# Nanobody mutations against a putative AraC family regulator

The target, a putative AraC family transcriptional regulator from Enterobacterales, possibly a single domain: MNNQSTFCSELINWIENNINERLHLDDIALKSGYSKWHLQRLFKNNTGISLGLFIKRRKLEFAYNDILTKKDTITEIALNYGFESLQGFTRAFTRRYQFPPSDIRKNRLRE

The starting nanobody (VHH): EVQLVESGGGVVQPGGSLRLSCVASRIIFRFNIMAWYRQTPGNQRDWLATINTENVSAYADSVKGRFTVSRDNAKNTVYLQMNSLRPEDTALYYCRDLTFDYWGQGTLVTVSS

Co-folded model of the target and the binder:
């Protein structure tokens, strides 16, 4: 049995497993067997945000986690998630979170 | 839809402690980064702390060493332990889900003699 909630969970898992790659809505629609319109409607109804916005936010969140946990430079992390420059990444990150990426690197704590 | 409810605010003396809770009324997806912010009247919400699903946290300079964020994923709850409170910590405190951009309604903390 396939329901909207189970489908959204599987789609999120697929997106996360492929987050380092260029993700296009057409490719996701083809893999899922839904039209682009149906896919976006299902996703928004279950999550409250558009699929495109979710992907953009998840890329920033994965970059956030890498900044917390990895030794790579913030520039290297930004490029890994498809940003063309540190400046562009920093602007997008700061606009989203209201703090710059350097703040979480310099202020991180691990238990 | 996901809703977040903060609690644990109140009035405390300078140097005192409080523990705030943020309970998610629903988890739609398993990998939310959670954050705490605060707001004084007439100002923007200021970031305080974040915690990811693996319990790795980060803190703003103004609270580092005094505040500790933690999470209990089984209870869909994030905590903010606030120690060594100062009058300038008086604010409305919010939790935020960074994936779907949900916010709670806030809980008021007042630090005064």
């Amino acid at each position: 049995m396939n329901n909207q909630s189970t489908f959204c969970s599987e789609l999120i898992n697929w997106i996360e497993n492929n987050i380092n790659e260029r993700l296009h809505l057409d490719d996701i629609a083809l893999k899922s067997g839904y039209s682009k319109w149906h896919l976006q409607r299902l996703f928004k109804n279950n999550t409250g945000i558009s699929l495109g916005l979710f992907i953009k936010r998840r890329k920033l969140e994965f970059a956030y986690n890498d900044i917390l946990t990895k030794k790579d430079t913030i520039t290297e992390i930004a490029l890994n998630y498809g940003f063309e420059s540190l400046q562009g990444f920093t602007r997008a990150f700061t606009r989203r979170y209201q703090f710059p990426p350097s703040d979480i690197r310099k202020n991180r704590l691990r238990e | 839809e996901v809703q977040l409810v903060e609690s644990g605010g109140g009035v405390v003396q300078p140097g005192g402690s409080l523990r705030l809770s943020c309970v998610a009324s629903r988890i739609i997806f398993r990998f939310n980064i959670m954050a705490w912010y605060r707001q004084t009247p007439g100002n923007q919400r200021d970031w305080l702390a974040t915690i990811n699903t693996e319990n790795v946290s980060a803190y703003a300079d103004s609270v580092k060493g005094r505040f500790t964020v933690s999470r209990d994923n089984a209870k869909n709850t994030v905590y903010l332990q606030m120690n060594s409170l100062r009058p300038e910590d008086t604010a409305l405190y919010y939790c935020r889900d960074l994936t779907f951009d949900y916010w709670g309604q806030g809980t008021l903390v007042t630090v005064s003699s």

Both chains are numbered sequentially, without an antibody numbering scheme. All structures are computed, and every effect on binding comes from calculation rather than experiment.

The site is mostly helical. Binder CDR3 spans a hydrophobic patch (target T47, I49 and F54) and a basic one (target R57 and R96). CDR1 reaches target I12 and E61, while CDR2 and nearby framework lie along target Y64, N65, L68 and the C-terminal stretch. Mutations are always in the binder, and each trial is compared with the baseline, the best design so far.

## Trial 1: I51→L and D101→F

Together, these mutations are expected to reduce affinity. In the baseline, CDR2's I51 only grazes target Y64, whereas CDR3's D101 forms salt bridges with target R57 and R96. Phenylalanine cannot supply that charge, the likelier cause, though the variant's pose is too uncertain to tell.

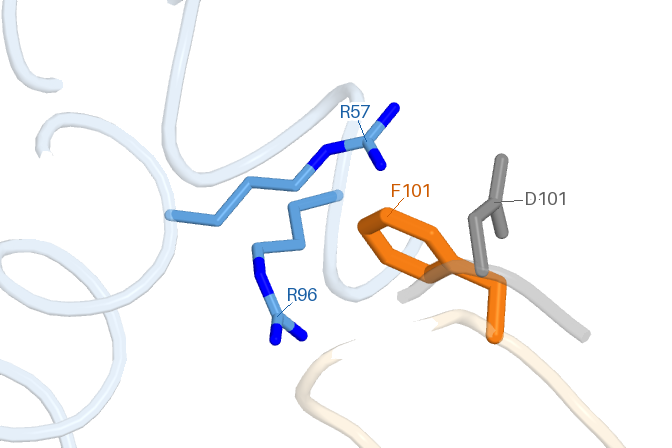
D101→F beside target R57 and R96, with the old side chain gray, the new one orange and target residues blue. The close-ups each come from a single predicted structure, whose polar contacts are dashed; a bond that most other predictions lack is treated as absent in the text.

## Trial 2: F29→Y and I33→L

This CDR1 pair gives a predicted gain and becomes the baseline. L33 keeps isoleucine's packing on target E61 and Y64 and adds a backbone hydrogen bond to E61. Y29 loses phenylalanine's contacts with target C8, I12 and T47. The new bond may contribute, but neither mutation is tested alone.

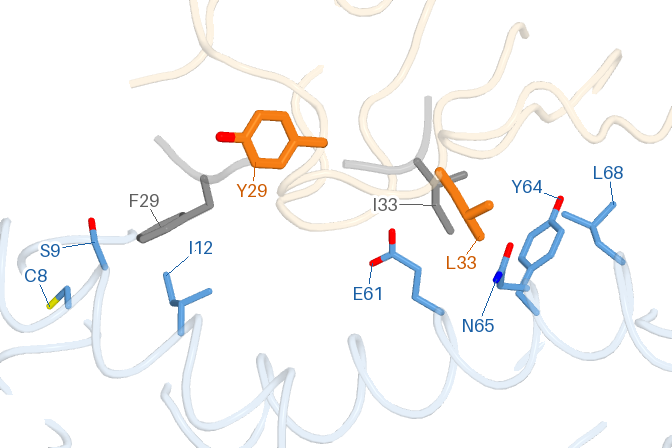
I33→L and F29→Y, with target residues including I12, E61 and Y64.

## Trial 3: R30→I, N52→R and A58→K

A large predicted loss follows, with no reliable pose. Binder R30 is peripheral, but in CDR2, N52 hydrogen-bonds to target N65 and A58 packs against target I104 and R108. Two long, positive side chains may fit poorly beside this arginine-rich stretch.

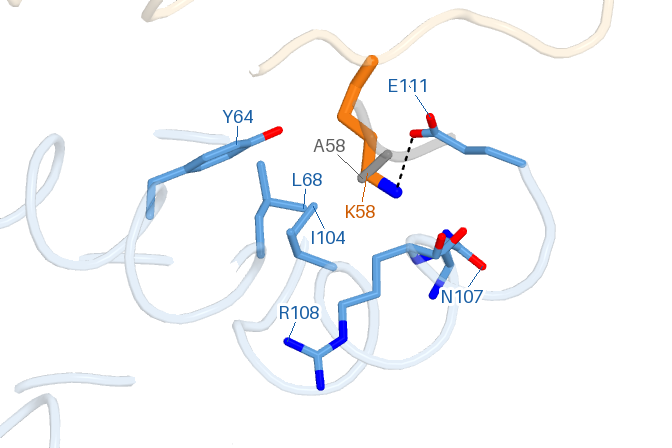
A58→K near target Y64, I104 and R108.

## Trial 4: T50→S, F100→L and D101→S

These mutations are expected to reduce affinity sharply, and the model cannot place the variant confidently. They alter three contact points at once: T50's hydrogen bond and packing with target Y64, F100's cover of the hydrophobic patch, and D101's salt bridges. Their shares cannot be separated.

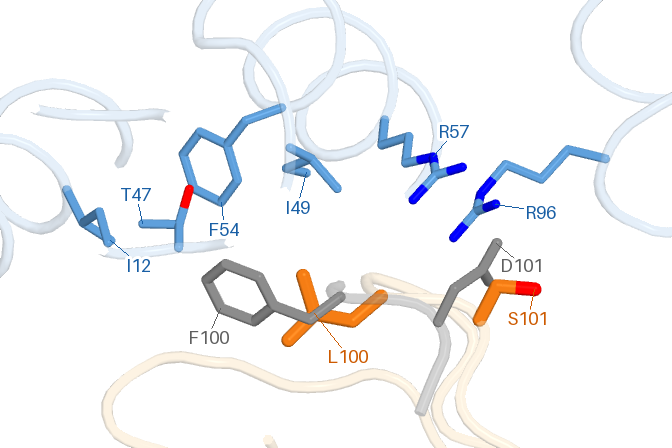
F100→L and D101→S with target I49, F54, R57 and R96.

## Trial 5: R30→S

Predicted affinity is essentially unchanged, and the baseline stays. This CDR1 arginine now only brushes target N13, E16 and R58, and serine makes no stable contact, so the long side chain appears dispensable.

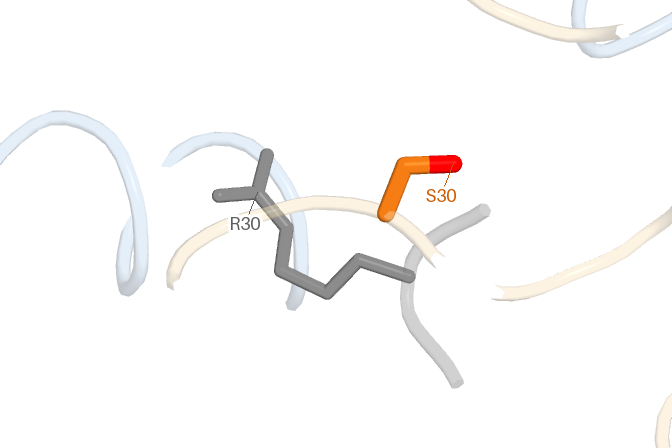
R30→S with the old binder laid onto the new pose and no target residue close enough to draw.

## Trial 6: E54→Q, A58→N and L98→F

The trio is expected to enhance affinity and is carried forward. In CDR2, N58 retains alanine's packing while its amide adds hydrogen bonds to target Y64 and the backbone of I104 and N107, a plausible source of the gain. Q54 just reaches target T69, where glutamate had no stable partner. In CDR3, F98 keeps leucine's packing on target Y97 and its backbone bond to target R96.

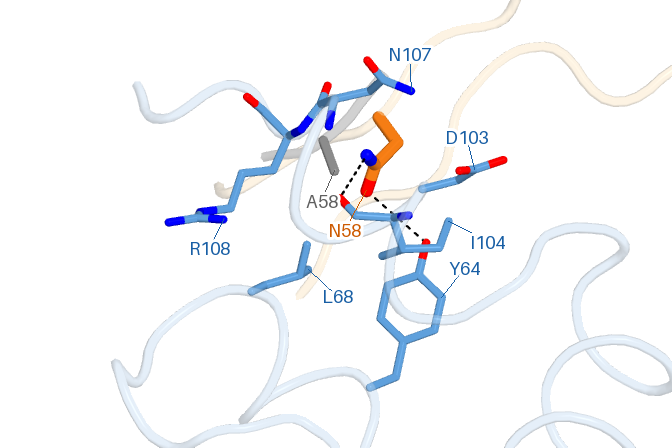
A58→N among target Y64, I104, N107 and R108.

## Trial 7: T50→A and T99→L

The predicted loss is large. A50 nearly lets go of target Y64, on which threonine packs. In CDR3, L99 still packs on target F54 and R58, but lacks the hydroxyl for T99's hydrogen bonds to target R58 and E61. Either change could be responsible.

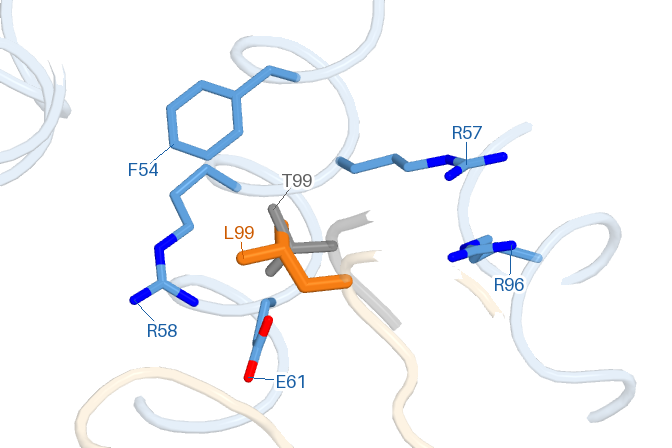
T99→L beside target F54, R57, R58 and E61.

## Trial 8: V56→A

This single CDR2 mutation yields a predicted gain and a new baseline. Valine packs on target L68, R108 and R110, alanine only on L68. Binder N32 and N52 gain contacts with target N65, while several contacts with the target's C-terminal stretch disappear. The smaller side chain may let the loop settle toward the helix carrying N65 and L68.

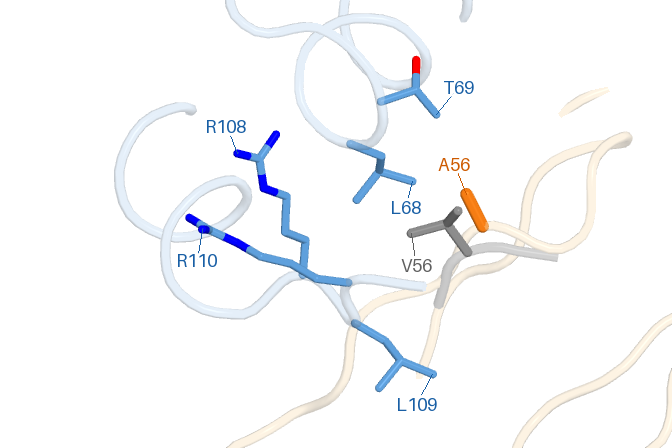
V56→A near target L68, R108 and R110.

## Trial 9: N32→T, T50→N and N58→G

Affinity is expected to fall steeply, and no dependable pose emerges. In the baseline, CDR1's N32 packs on target E61 and F62 and bonds to N65, T50 packs on target Y64, and N58 bonds to that tyrosine. All three engage one helix, so the damage may be cumulative.

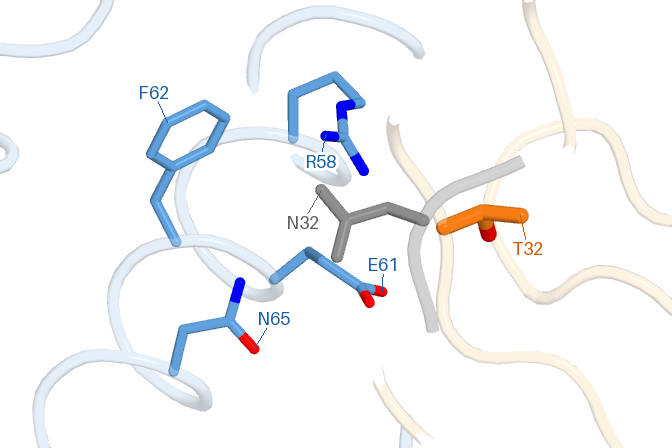
N32→T with target R58, E61, F62 and N65.

## Trial 10: N52→T and S57→L

These CDR2 mutations are expected to enhance affinity, and both are kept. Asparagine only packs on target N65, whereas T52 also hydrogen-bonds to it and packs on target Y64, as suits a hydroxyl paired with a methyl. L57 loses serine's backbone bond to target L109 and only skims L68. The contacts therefore point to T52, without isolating it.

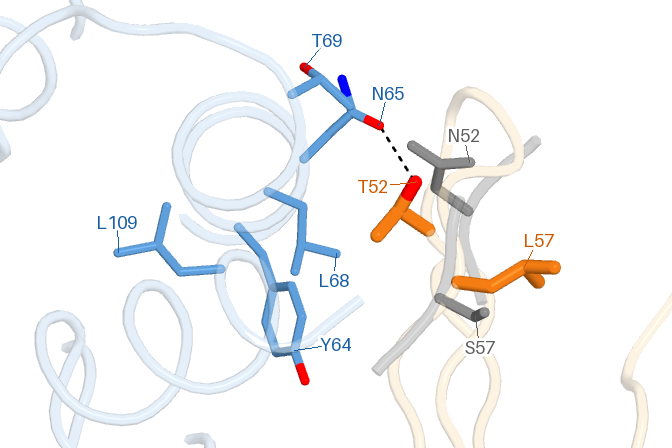
N52→T and S57→L near target Y64, N65, L68 and L109.

## Trial 11: F98→V and D101→G

The result for this CDR3 pair is a predicted loss. V98 keeps the backbone bond to target R96 but gives up the ring's packing on target R96 and Y97. G101 forfeits both salt bridges, leaving the basic patch without its acidic partner.

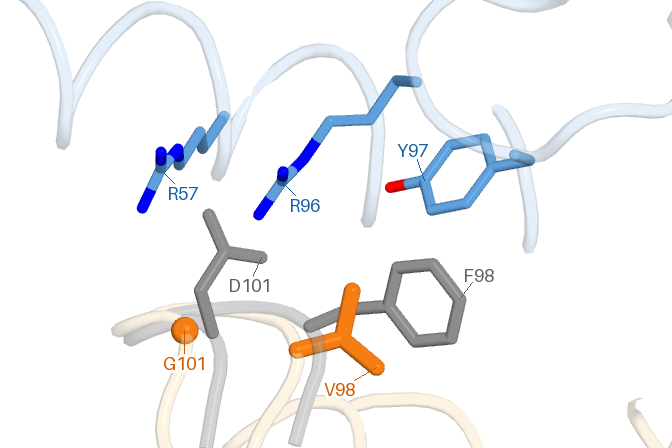
F98→V and D101→G with target R57, R96 and Y97.

## Trial 12: T53→W

No appreciable change in affinity is predicted, so threonine stays. Tryptophan extends this CDR2 position's packing from target E61 and F62 to N65, but binder T50 and T52 each lose a contact with target Y64. The effects may cancel.

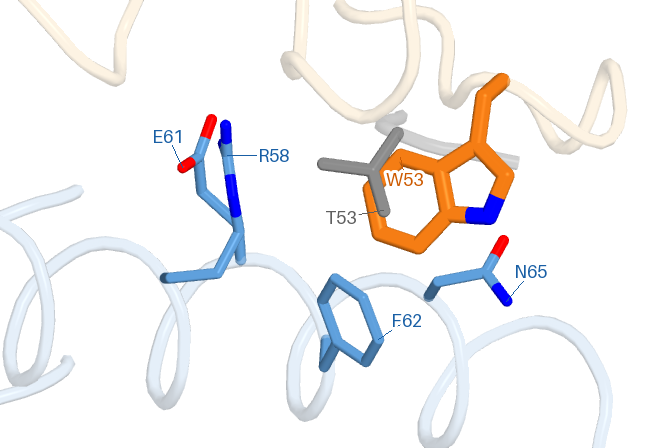
T53→W against target E61, F62 and N65.

## Trial 13: N58→Y, F100→G and D101→Y

This set brings a large predicted loss and an unreliable pose. A bulky ring replaces the amide bonded to target Y64 and N107, glycine removes the side chain covering target T47 and I49, and Y101 lacks aspartate's charge. Any of these could contribute.

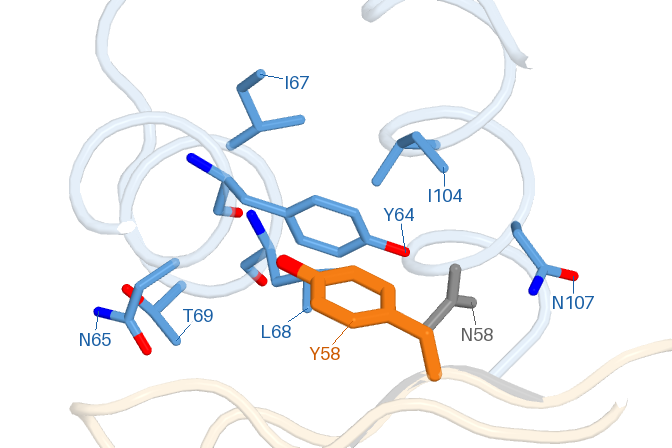
N58→Y near target Y64, L68 and N107, with the variant laid onto the earlier design's pose.

## Trial 14: L33→M and L57→M

Expected affinity stays about level, and neither methionine is adopted. M33 packs on target E61, Y64 and Y97 as leucine does, though without the backbone bond to E61. Either residue at binder position 57 hardly meets target L68. These similar hydrophobic side chains seem interchangeable here.

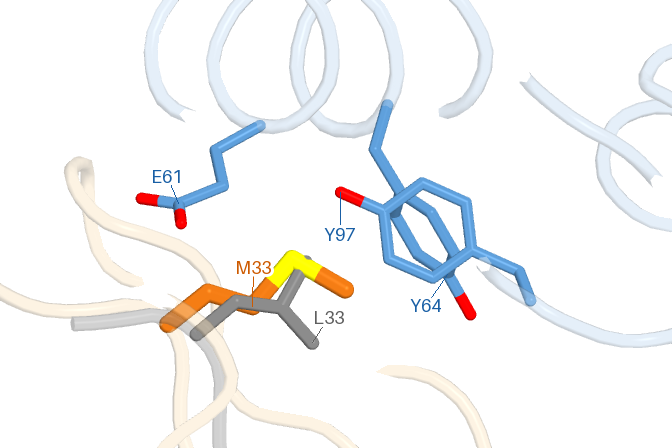
L33→M beside target E61, Y64 and Y97.

## Trial 15: R30→G, L57→T and F100→L

The combination is expected to enhance affinity and becomes the baseline. Binder position 30 remains out of contact, and position 57 remains marginal. L100 keeps target I49 but releases T47, which binder Y29 picks up. The contacts do not clearly explain the gain, but F100→L can evidently be tolerated, shifting suspicion in trial 4 toward T50→S and D101→S.

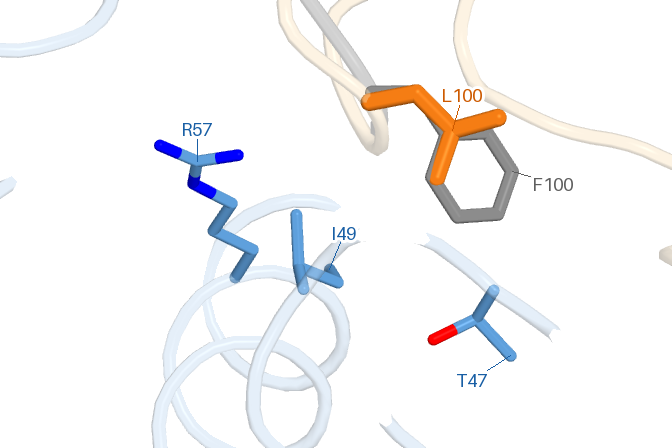
F100→L with target T47, I49 and R57.

## Trial 16: T99→K

Alone, this mutation causes a large predicted loss. Lysine gains a salt bridge to target E16 and packs on F54 and R58, but loses threonine's hydrogen bonds to target R58 and E61 and the backbone bond to target R57. Taken with trial 7, this suggests that the position needs a compact hydrogen-bonding side chain.

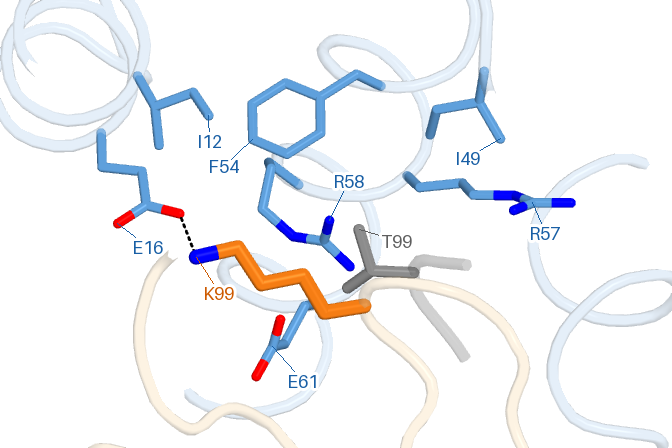
T99→K among target E16, F54, R57, R58 and E61.

## Trial 17: T53→S, Q54→E and L100→Y

Predicted affinity hardly moves, leaving the baseline in place. S53 loses threonine's packing on target R58, E61 and F62. E54 still touches target N65 but drops glutamine's hydrogen bond to it and its packing on target F62. Y100 adds target F54 to its contact with I49, perhaps compensating.

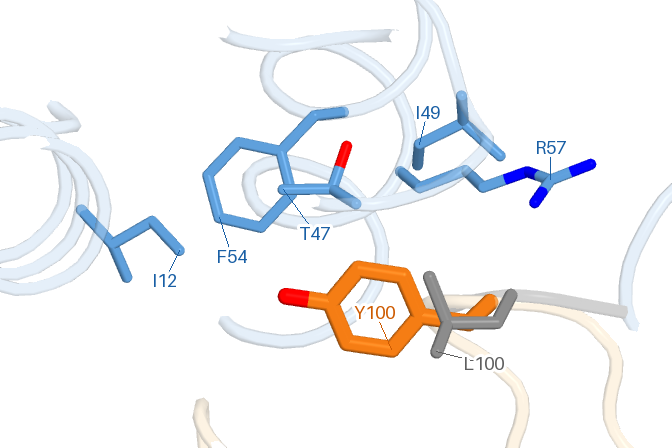
L100→Y near target T47, I49 and F54.

## The resulting design

The best design comes from trial 15, with a confidently modelled interface and a large predicted gain over the start. It carries F29→Y, R30→G, I33→L, N52→T, E54→Q, V56→A, S57→T, A58→N, L98→F and F100→L.

Its sequence: EVQLVESGGGVVQPGGSLRLSCVASRIIYGFNLMAWYRQTPGNQRDWLATITTQNATNYADSVKGRFTVSRDNAKNTVYLQMNSLRPEDTALYYCRDFTLDYWGQGTLVTVSS

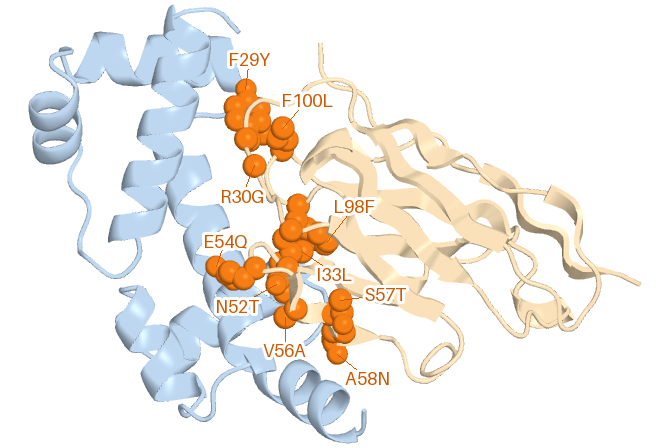
The whole final complex, with the target pale blue, the binder pale orange and side chains that differ from the start as orange spheres.

## What this target wants

In CDR3, the predictions favor threonine at 99, bonded to target R58 and E61, and aspartate at 101, facing target R57 and R96. Every replacement of D101 accompanies a predicted loss, though always alongside other mutations. Phenylalanine at 98 suits target Y97, and position 100 accepts leucine or an aromatic ring against target I49.

Along the helix bearing target E61 to L68, they favor leucine or methionine at binder position 33, alanine at 56, and compact polar residues: N32, T50, T52 and N58. Of these, only A56 has its benefit isolated. Binder positions 30, 53 and 57 appear permissive.

The changes to avoid, by these predictions, are a longer side chain at 99, loss of the charge at 101 and, less certainly, replacing T50 or putting long basic or bulky residues at 52 and 58.